Mutational analysis of a minibinder against a Desulfurococcus mucosus protein

The starting design was a 72-residue minibinder that rested its β-strands against a dinitrogenase iron-molybdenum cofactor biosynthesis domain-containing protein from Desulfurococcus mucosus. All structures and outcomes below reflect a model's prediction of the interface, and none was measured in a laboratory.

Target sequence: MKYVLITVRDDEVSSFEAAEKLLVYDVEEGRPVKSLGRPVTPDLLEDVVEEYDAWVLFTRGITRENREPVEEAGIKIVETRAGSVVDVVKEFFTW

Starting design: SLRLVDATADVVVESPGIYIFDADMEIGDREYPGLAFARVDLNRPENAAKFAYEDEDGNSVLRDVTVRIVPN

Folding the sequences together gives this model.
């Protein structure tokens, strides 16, 4: 697996509900490859999972109501307090 | 296959690279489901990794761990 999902607002990691866009991020190349706008629907999530094999979502938080459809799409949610996409990468993908 | 120290996972590893996978890990007296993040070098029996889980209070925790390559 080479891609992950990140919820973003104003170029910073955001909660799921506050996000302006969903990034598909290439963790091997260290760069975004796709940006998906709102609304983030269950059908959109299923399509992203299928196309990119991207099943991990980094977010600052998510409501219980929104967690269920995200998890039903086969996505594992990782909550982070990182402020930027670069900080997520440093936190989880630096060994 | 990859195996976390004090954890159980069933992941097939055929090439070097970054792997993200579900695992169950014993931390103290408890077993926690979580998500492992590893860079695998097939020439090393052990590789550094991270394990993300929720503790018993519901806090998101990220722990430095070691993964082992186990022959099938």
């Amino acid at each position: 697996m080479k891609y992950v999902l990140i919820t973003v607002r104003d170029d910073e990691v955001s909660s799921f509900e506050a996000a302006e866009k969903l990034l598909v991020y290439d963790v091997e190349e260290g760069r975004p490859v796709k940006s998906l706008g709102r609304p983030v629907t269950p059908d959109l999530l299923e399509d992203v999972v299928e196309e990119y094999d991207a099943w991990v979502l980094f977010t600052r938080g998510i409501t219980r109501e929104n967690r269920e459809p995200v998890e039903e799409a086969g996505i594992k949610i990782v909550e982070t307090r990182a402020g930027s996409v670069v900080d997520v990468v440093k936190e989880f993908f630096t060994w | 296959s990859l195996r976390l120290v004090d954890a159980t996972a069933d992941v097939v590893v055929e090439s070097p690279g970054i792997y993200i996978f579900d695992a169950d890990m014993e931390i103290g007296d408890r077993e926690y489901p979580g998500l492992a993040f590893a860079r695998v070098d097939l020439n090393r029996p052990e590789n550094a990794a991270k394990f993300a889980y929720e503790d018993e209070d519901g806090n998101s925790v990220l722990r430095d761990v070691t993964v082992r390559i186990v022959p099938n």

From binder strand 3, Ile18 met target Val27, Glu28, Phe93 and Trp95, Ile20 met Trp55, Val56 and Phe93, and Asp22 formed a salt bridge with Lys76. From strand 4, Leu35 covered target Trp55 and Val56, while Phe37 lay against Phe58, Phe92 and Phe93 and made a backbone hydrogen bond to Trp95. Binder Arg39 and Ala48 also touched Trp95, and binder Lys50 and Leu62 rested on the target's helical Glu91 and Phe92. All mutations were made in the binder.

Round 1. I18L was inferior to the starting design by the score. Leucine still reached target Val27, Phe93 and Trp95 but lost Glu28, suggesting that isoleucine's β-branched shape fitted this site better.

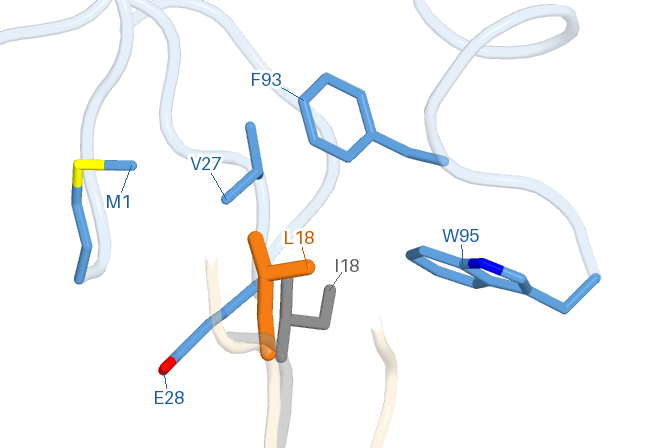
I18L beside target Val27, Glu28, Phe93 and Trp95, with the old side chain gray, the new one orange and the target's residues blue. Here and below, any dashes link polar atoms that lie close in one sampled model; the text follows the consensus of the predictions, so the two can differ.

Round 2. A38S+K50F was predicted to destabilize the complex severely. Ala38 had only grazed target Trp95, whereas Lys50, on strand 5, had lain across Glu91 and Phe92. The variant could not be placed reliably. A rigid ring may have been a poor substitute for flexible lysine near the acidic Glu91, although the serine's effect was not separated.

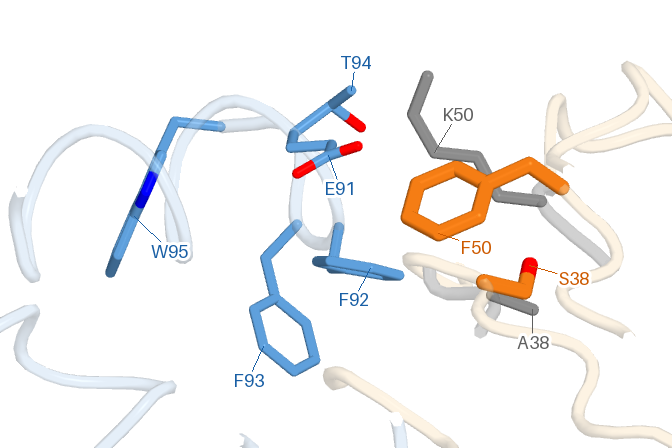
K50F and A38S with target residues Glu91 through Trp95.

Round 3. F37A+A49Y+K50M+L62M was far inferior by the score, and its binding mode was uncertain. Ala49 had been peripheral, but the other three positions all contacted target Phe92. Removing the Phe37 ring plausibly hollowed out the aromatic cluster, though no single mutation could be blamed.

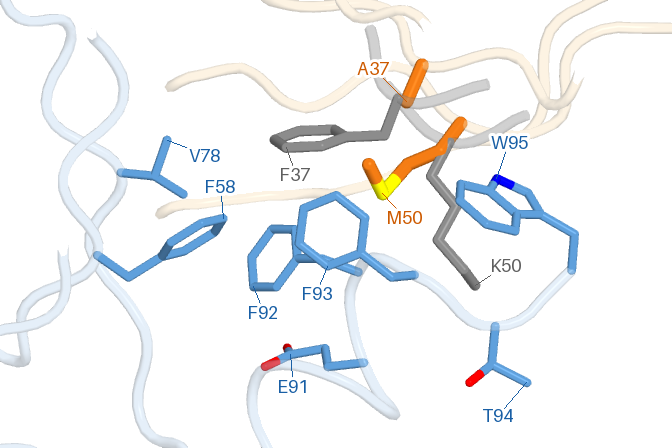
F37A and K50M, overlaid on the earlier design's pose, near target Phe58, Glu91, Phe92, Phe93 and Trp95.

Round 4. L35Y was predicted to destabilize the complex greatly. Leucine had fitted against target Trp55 and Val56, and with tyrosine no dependable arrangement emerged. The site probably could not accommodate a longer, rigid ring with a polar tip.

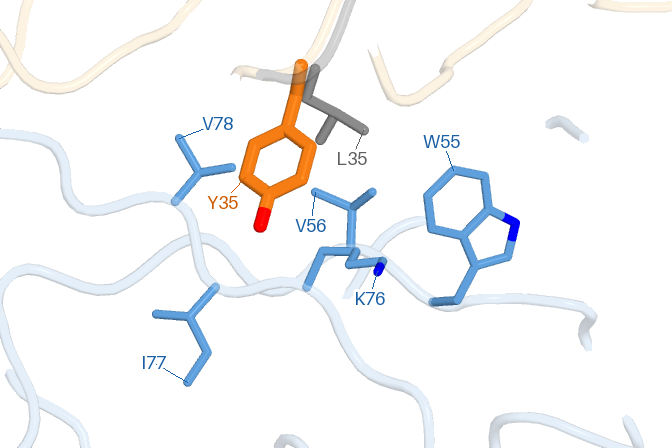
L35Y near target Trp55, Val56 and Lys76.

Round 5. The score placed K50R+S60L below the running best. Arg50 hydrogen-bonded to the backbone of target Glu91 and leaned on Trp95 instead of Phe92. On strand 6, Leu60 met Val78 and Phe92, where serine had merely brushed Glu79. Binder Arg39 and Phe37 gained contacts too, but Ile18 left Trp95 and Phe37 lost its backbone hydrogen bond to that residue. These losses may have outweighed the additions.

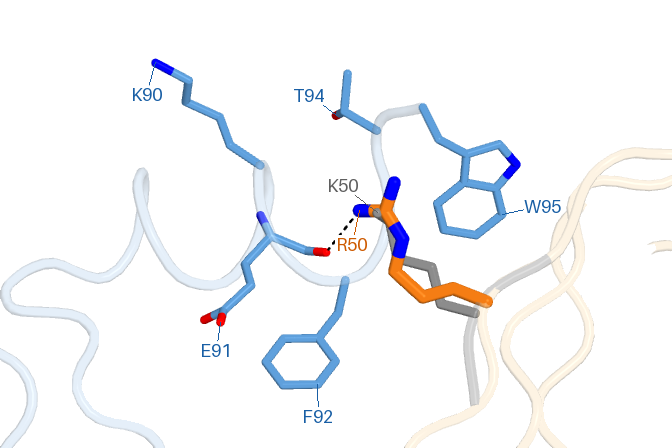
K50R near target Glu91, Phe92, Thr94 and Trp95.

Round 6. R39E+L62W was predicted to destabilize the complex. Glu39 still touched target Trp95, while Trp62 kept leucine's partners, Glu91 and Phe92, and added a hydrogen bond to Glu91. Binder Lys50 and Ser60 also gained contacts, so the contacts did not explain the decline. Reversing the charge beside the Trp95 ring was one possible cause.

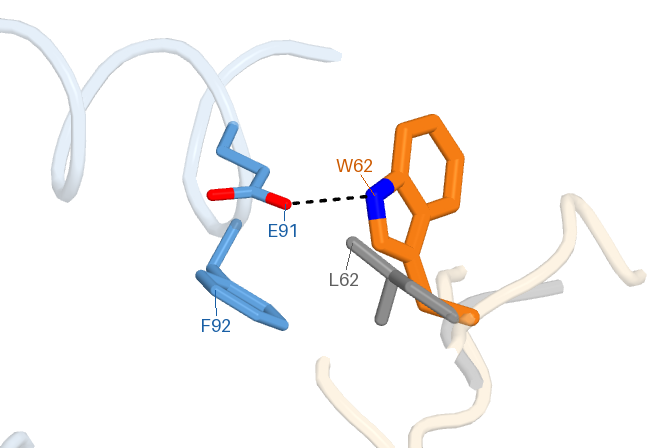
L62W beside target Glu91 and Phe92.

Round 7. I18M+L62T proved far inferior by the score. Met18 held target Val27 and Phe93 but let go of Glu28 and Trp95. Thr62 stayed on Phe92 and exchanged nonpolar contact with Glu91 for a hydrogen bond. Binder Arg39 bonded to the Phe93 backbone and Lys50 shifted from Glu91 toward Trp95, while Phe37 again lost its backbone hydrogen bond. As in round 5, a looser hold on Trp95 by Ile18's position and Phe37 may have been costly.

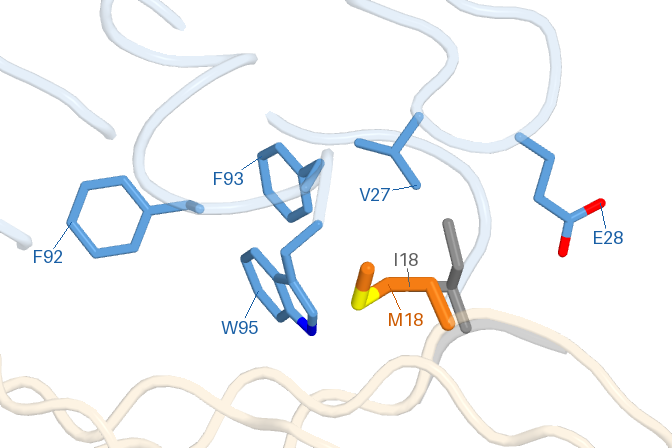
I18M near target Val27, Glu28, Phe93 and Trp95.

Round 8. A48P was predicted to stabilize the complex and became the running best. Like alanine, proline sat on strand 5 against target Trp95. With the partner unchanged, the benefit may have come from a stiffer backbone or from proline's ring lying snugly on the indole.

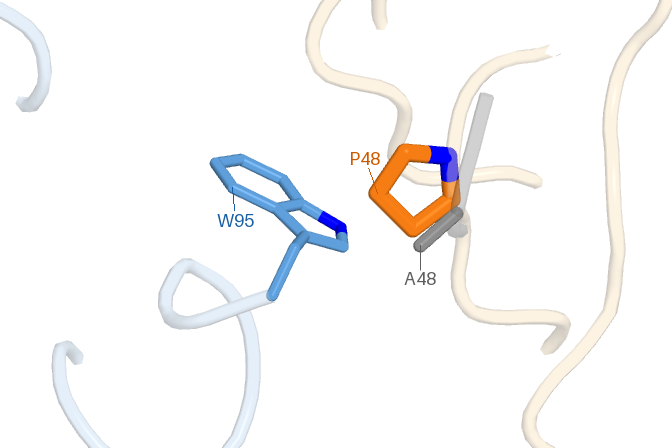
A48P beside target Trp95.

Round 9. S1R was inferior to the running best by the score. Neither serine nor arginine at the binder's N-terminus touched the target consistently, so the contacts offered no explanation.

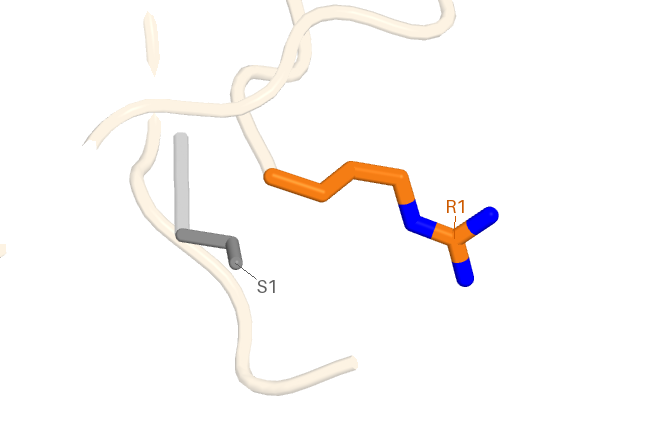
S1R, with no target residue close enough to be drawn.

Round 10. S1R+T8V+D29G+E31V was superior by the score, and all four mutations were carried forward. None contacted the target steadily, but binder Lys50 gained hydrogen bonds to the backbones of target Glu91 and Thr94 while giving up its nonpolar contact with Glu91. Valine suits strands (positions 8 and 31) and glycine suits loops (position 29), so the effect may have acted through the fold. S1R alone had been unfavorable, which pointed to the other three or to the combination.

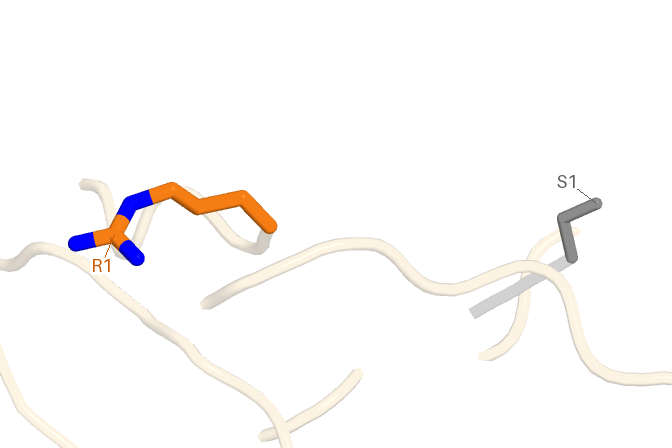
S1R, with the old binder overlaid on the new pose and no target residue near enough to show.

Round 11. D22S+L62W was predicted to destabilize the complex substantially. Ser22 only skimmed target Trp55 and Lys76, abandoning aspartate's salt bridge. Trp62 hydrogen-bonded to Glu91 but no longer covered Phe92. L62W had accompanied a smaller decline in round 6, so the missing charge pair may have added to the cost, although the backgrounds differed.

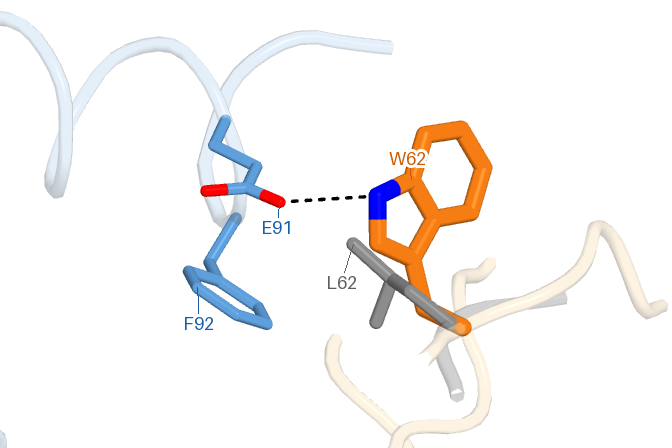
L62W next to target Glu91 and Phe92.

Round 12. R39Q+K50F fell far below the running best by the score and yielded no trustworthy placement. Arg39 had rested on target Trp95, and Lys50 had donated hydrogen bonds to the Glu91 and Thr94 backbones, which a phenyl ring cannot do. The parallel with round 2 cast suspicion on K50F, though it was never tested alone.

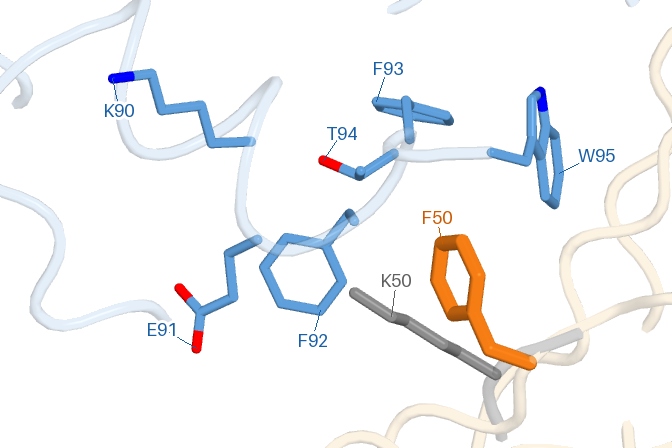
K50F near target Glu91, Phe92, Thr94 and Trp95.

Round 13. A large predicted destabilization followed F37W+L62K, whose position on the target was unresolved. Tryptophan may have overfilled the space that Phe37 occupied among target Phe58, Phe92 and Phe93. Lysine, meanwhile, put a charge where leucine had covered Phe92.

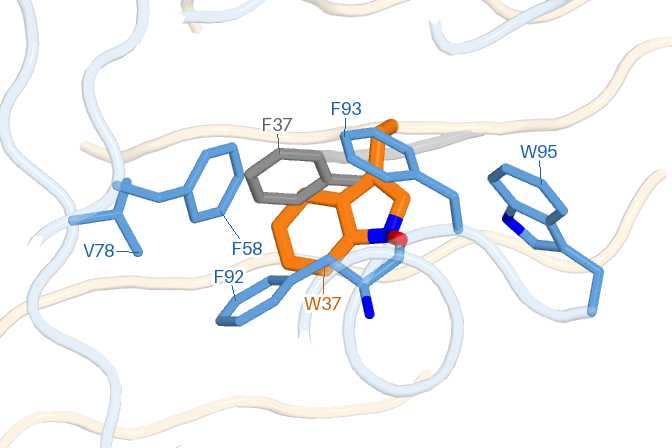
F37W among target Phe58, Phe92, Phe93 and Trp95.

Round 14. I18R+F37M was markedly inferior by the score, with no reliable binding geometry. In the running best, Ile18 also reached target Lys2 and made a backbone hydrogen bond to Glu28. Arginine brought charge to a largely nonpolar site, and methionine removed the ring beside Phe58, Phe92 and Phe93. Either could have been responsible.

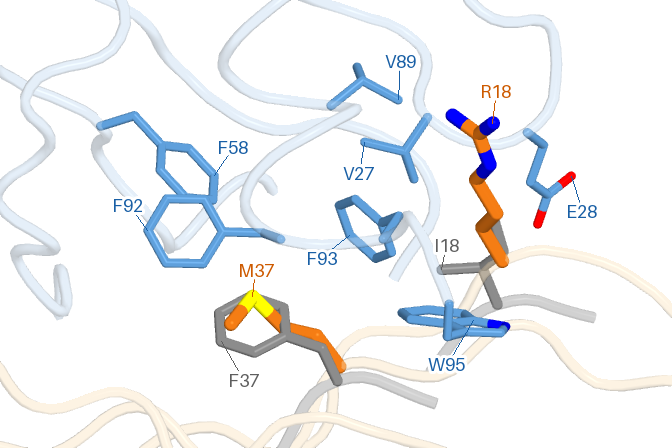
I18R and F37M near target Val27, Glu28, Phe58, Phe92, Phe93 and Trp95.

Round 15. D22S+L35Q+A52Q+L62E was predicted to destabilize the complex strongly, and the model could not settle on a placement. The mutations removed the partner of target Lys76, replaced two interface leucines with polar residues and enlarged Ala52, which had lightly touched Phe92. Glu62 might also have repelled target Glu91.

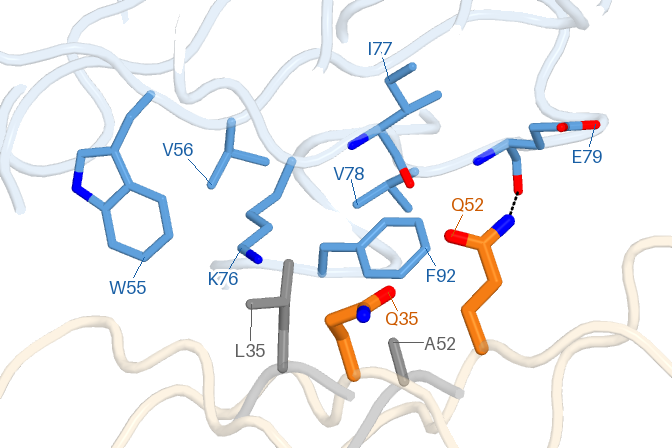
L35Q and A52Q near target Trp55, Val56, Lys76 and Phe92.

Round 16. D64P+V65A was superior by the score and became the running best. Neither strand 6 position had lasting contact with the target before or afterward, but binder Lys50 gained contact with Trp95. A subtle adjustment of the sheet was a possible explanation, and neither mutation could be credited separately.

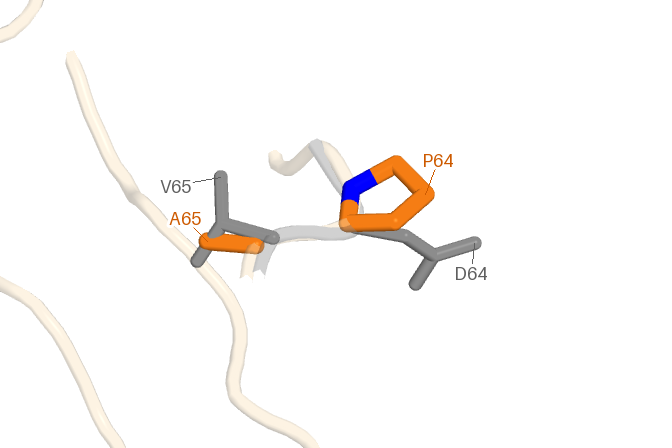
D64P and V65A, with no target residue within drawing distance.

Round 17. D22I+F37E+P48K+S60A was far inferior by the score and left the complex poorly defined. Asp22 had paired with target Lys76, Pro48 had lain on Trp95, and Ser60 had by now been hydrogen-bonding to the Glu79 backbone. Replacing Phe37 with an acid amid aromatic rings was probably also unfavorable, but the four effects could not be disentangled.

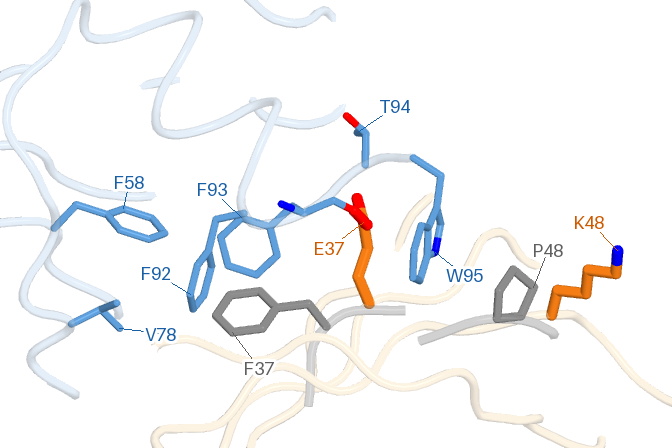
F37E and P48K near target Phe58, Phe92, Phe93 and Trp95.

The best design overall came from round 16 and carried S1R+T8V+D29G+E31V+A48P+D64P+V65A. It was far superior to the start by the score, and its interface was predicted with confidence, although binder Arg1 lay near the like-charged target Lys76.

Final design: RLRLVDAVADVVVESPGIYIFDADMEIGGRVYPGLAFARVDLNRPENPAKFAYEDEDGNSVLRPATVRIVPN

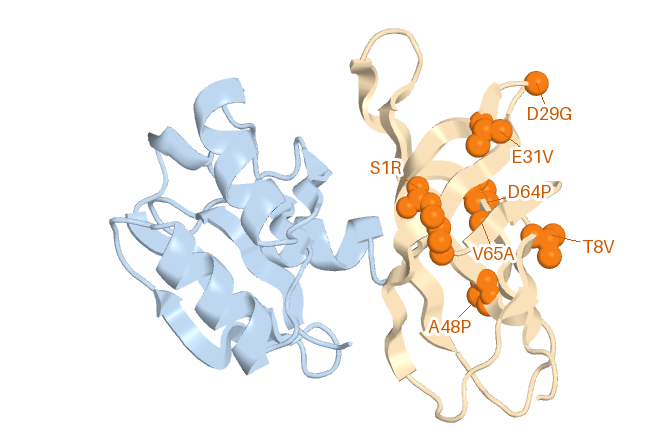
The whole final complex, with the target pale blue, the binder pale orange and side chains that differ from the start as orange spheres.

For this target, the predictions favored a closely fitted nonpolar face: β-branched Ile18 at target Val27, Phe93 and Trp95, Ile20 and Leu35 over Trp55 and Val56, Phe37 within the aromatic cluster, and Leu62 on Phe92. Target Trp95 was best served by binder Pro48, with Arg39 alongside and the Phe37 backbone hydrogen bond intact. The favored polar residues were an acid at position 22 for target Lys76, lysine at 50 for the Glu91 and Thr94 backbones, and serine at 60 for the Glu79 backbone.

The predictions disfavored leucine at 18 and tyrosine at 35, each tested alone. Combined mutations gave weaker evidence against resizing Phe37, placing a ring at 50, removing the salt bridge or putting charge into the nonpolar face. Extra contacts did not guarantee improvement, and the predicted gains came from Pro48 and from mutations outside the interface that left its core residues in place.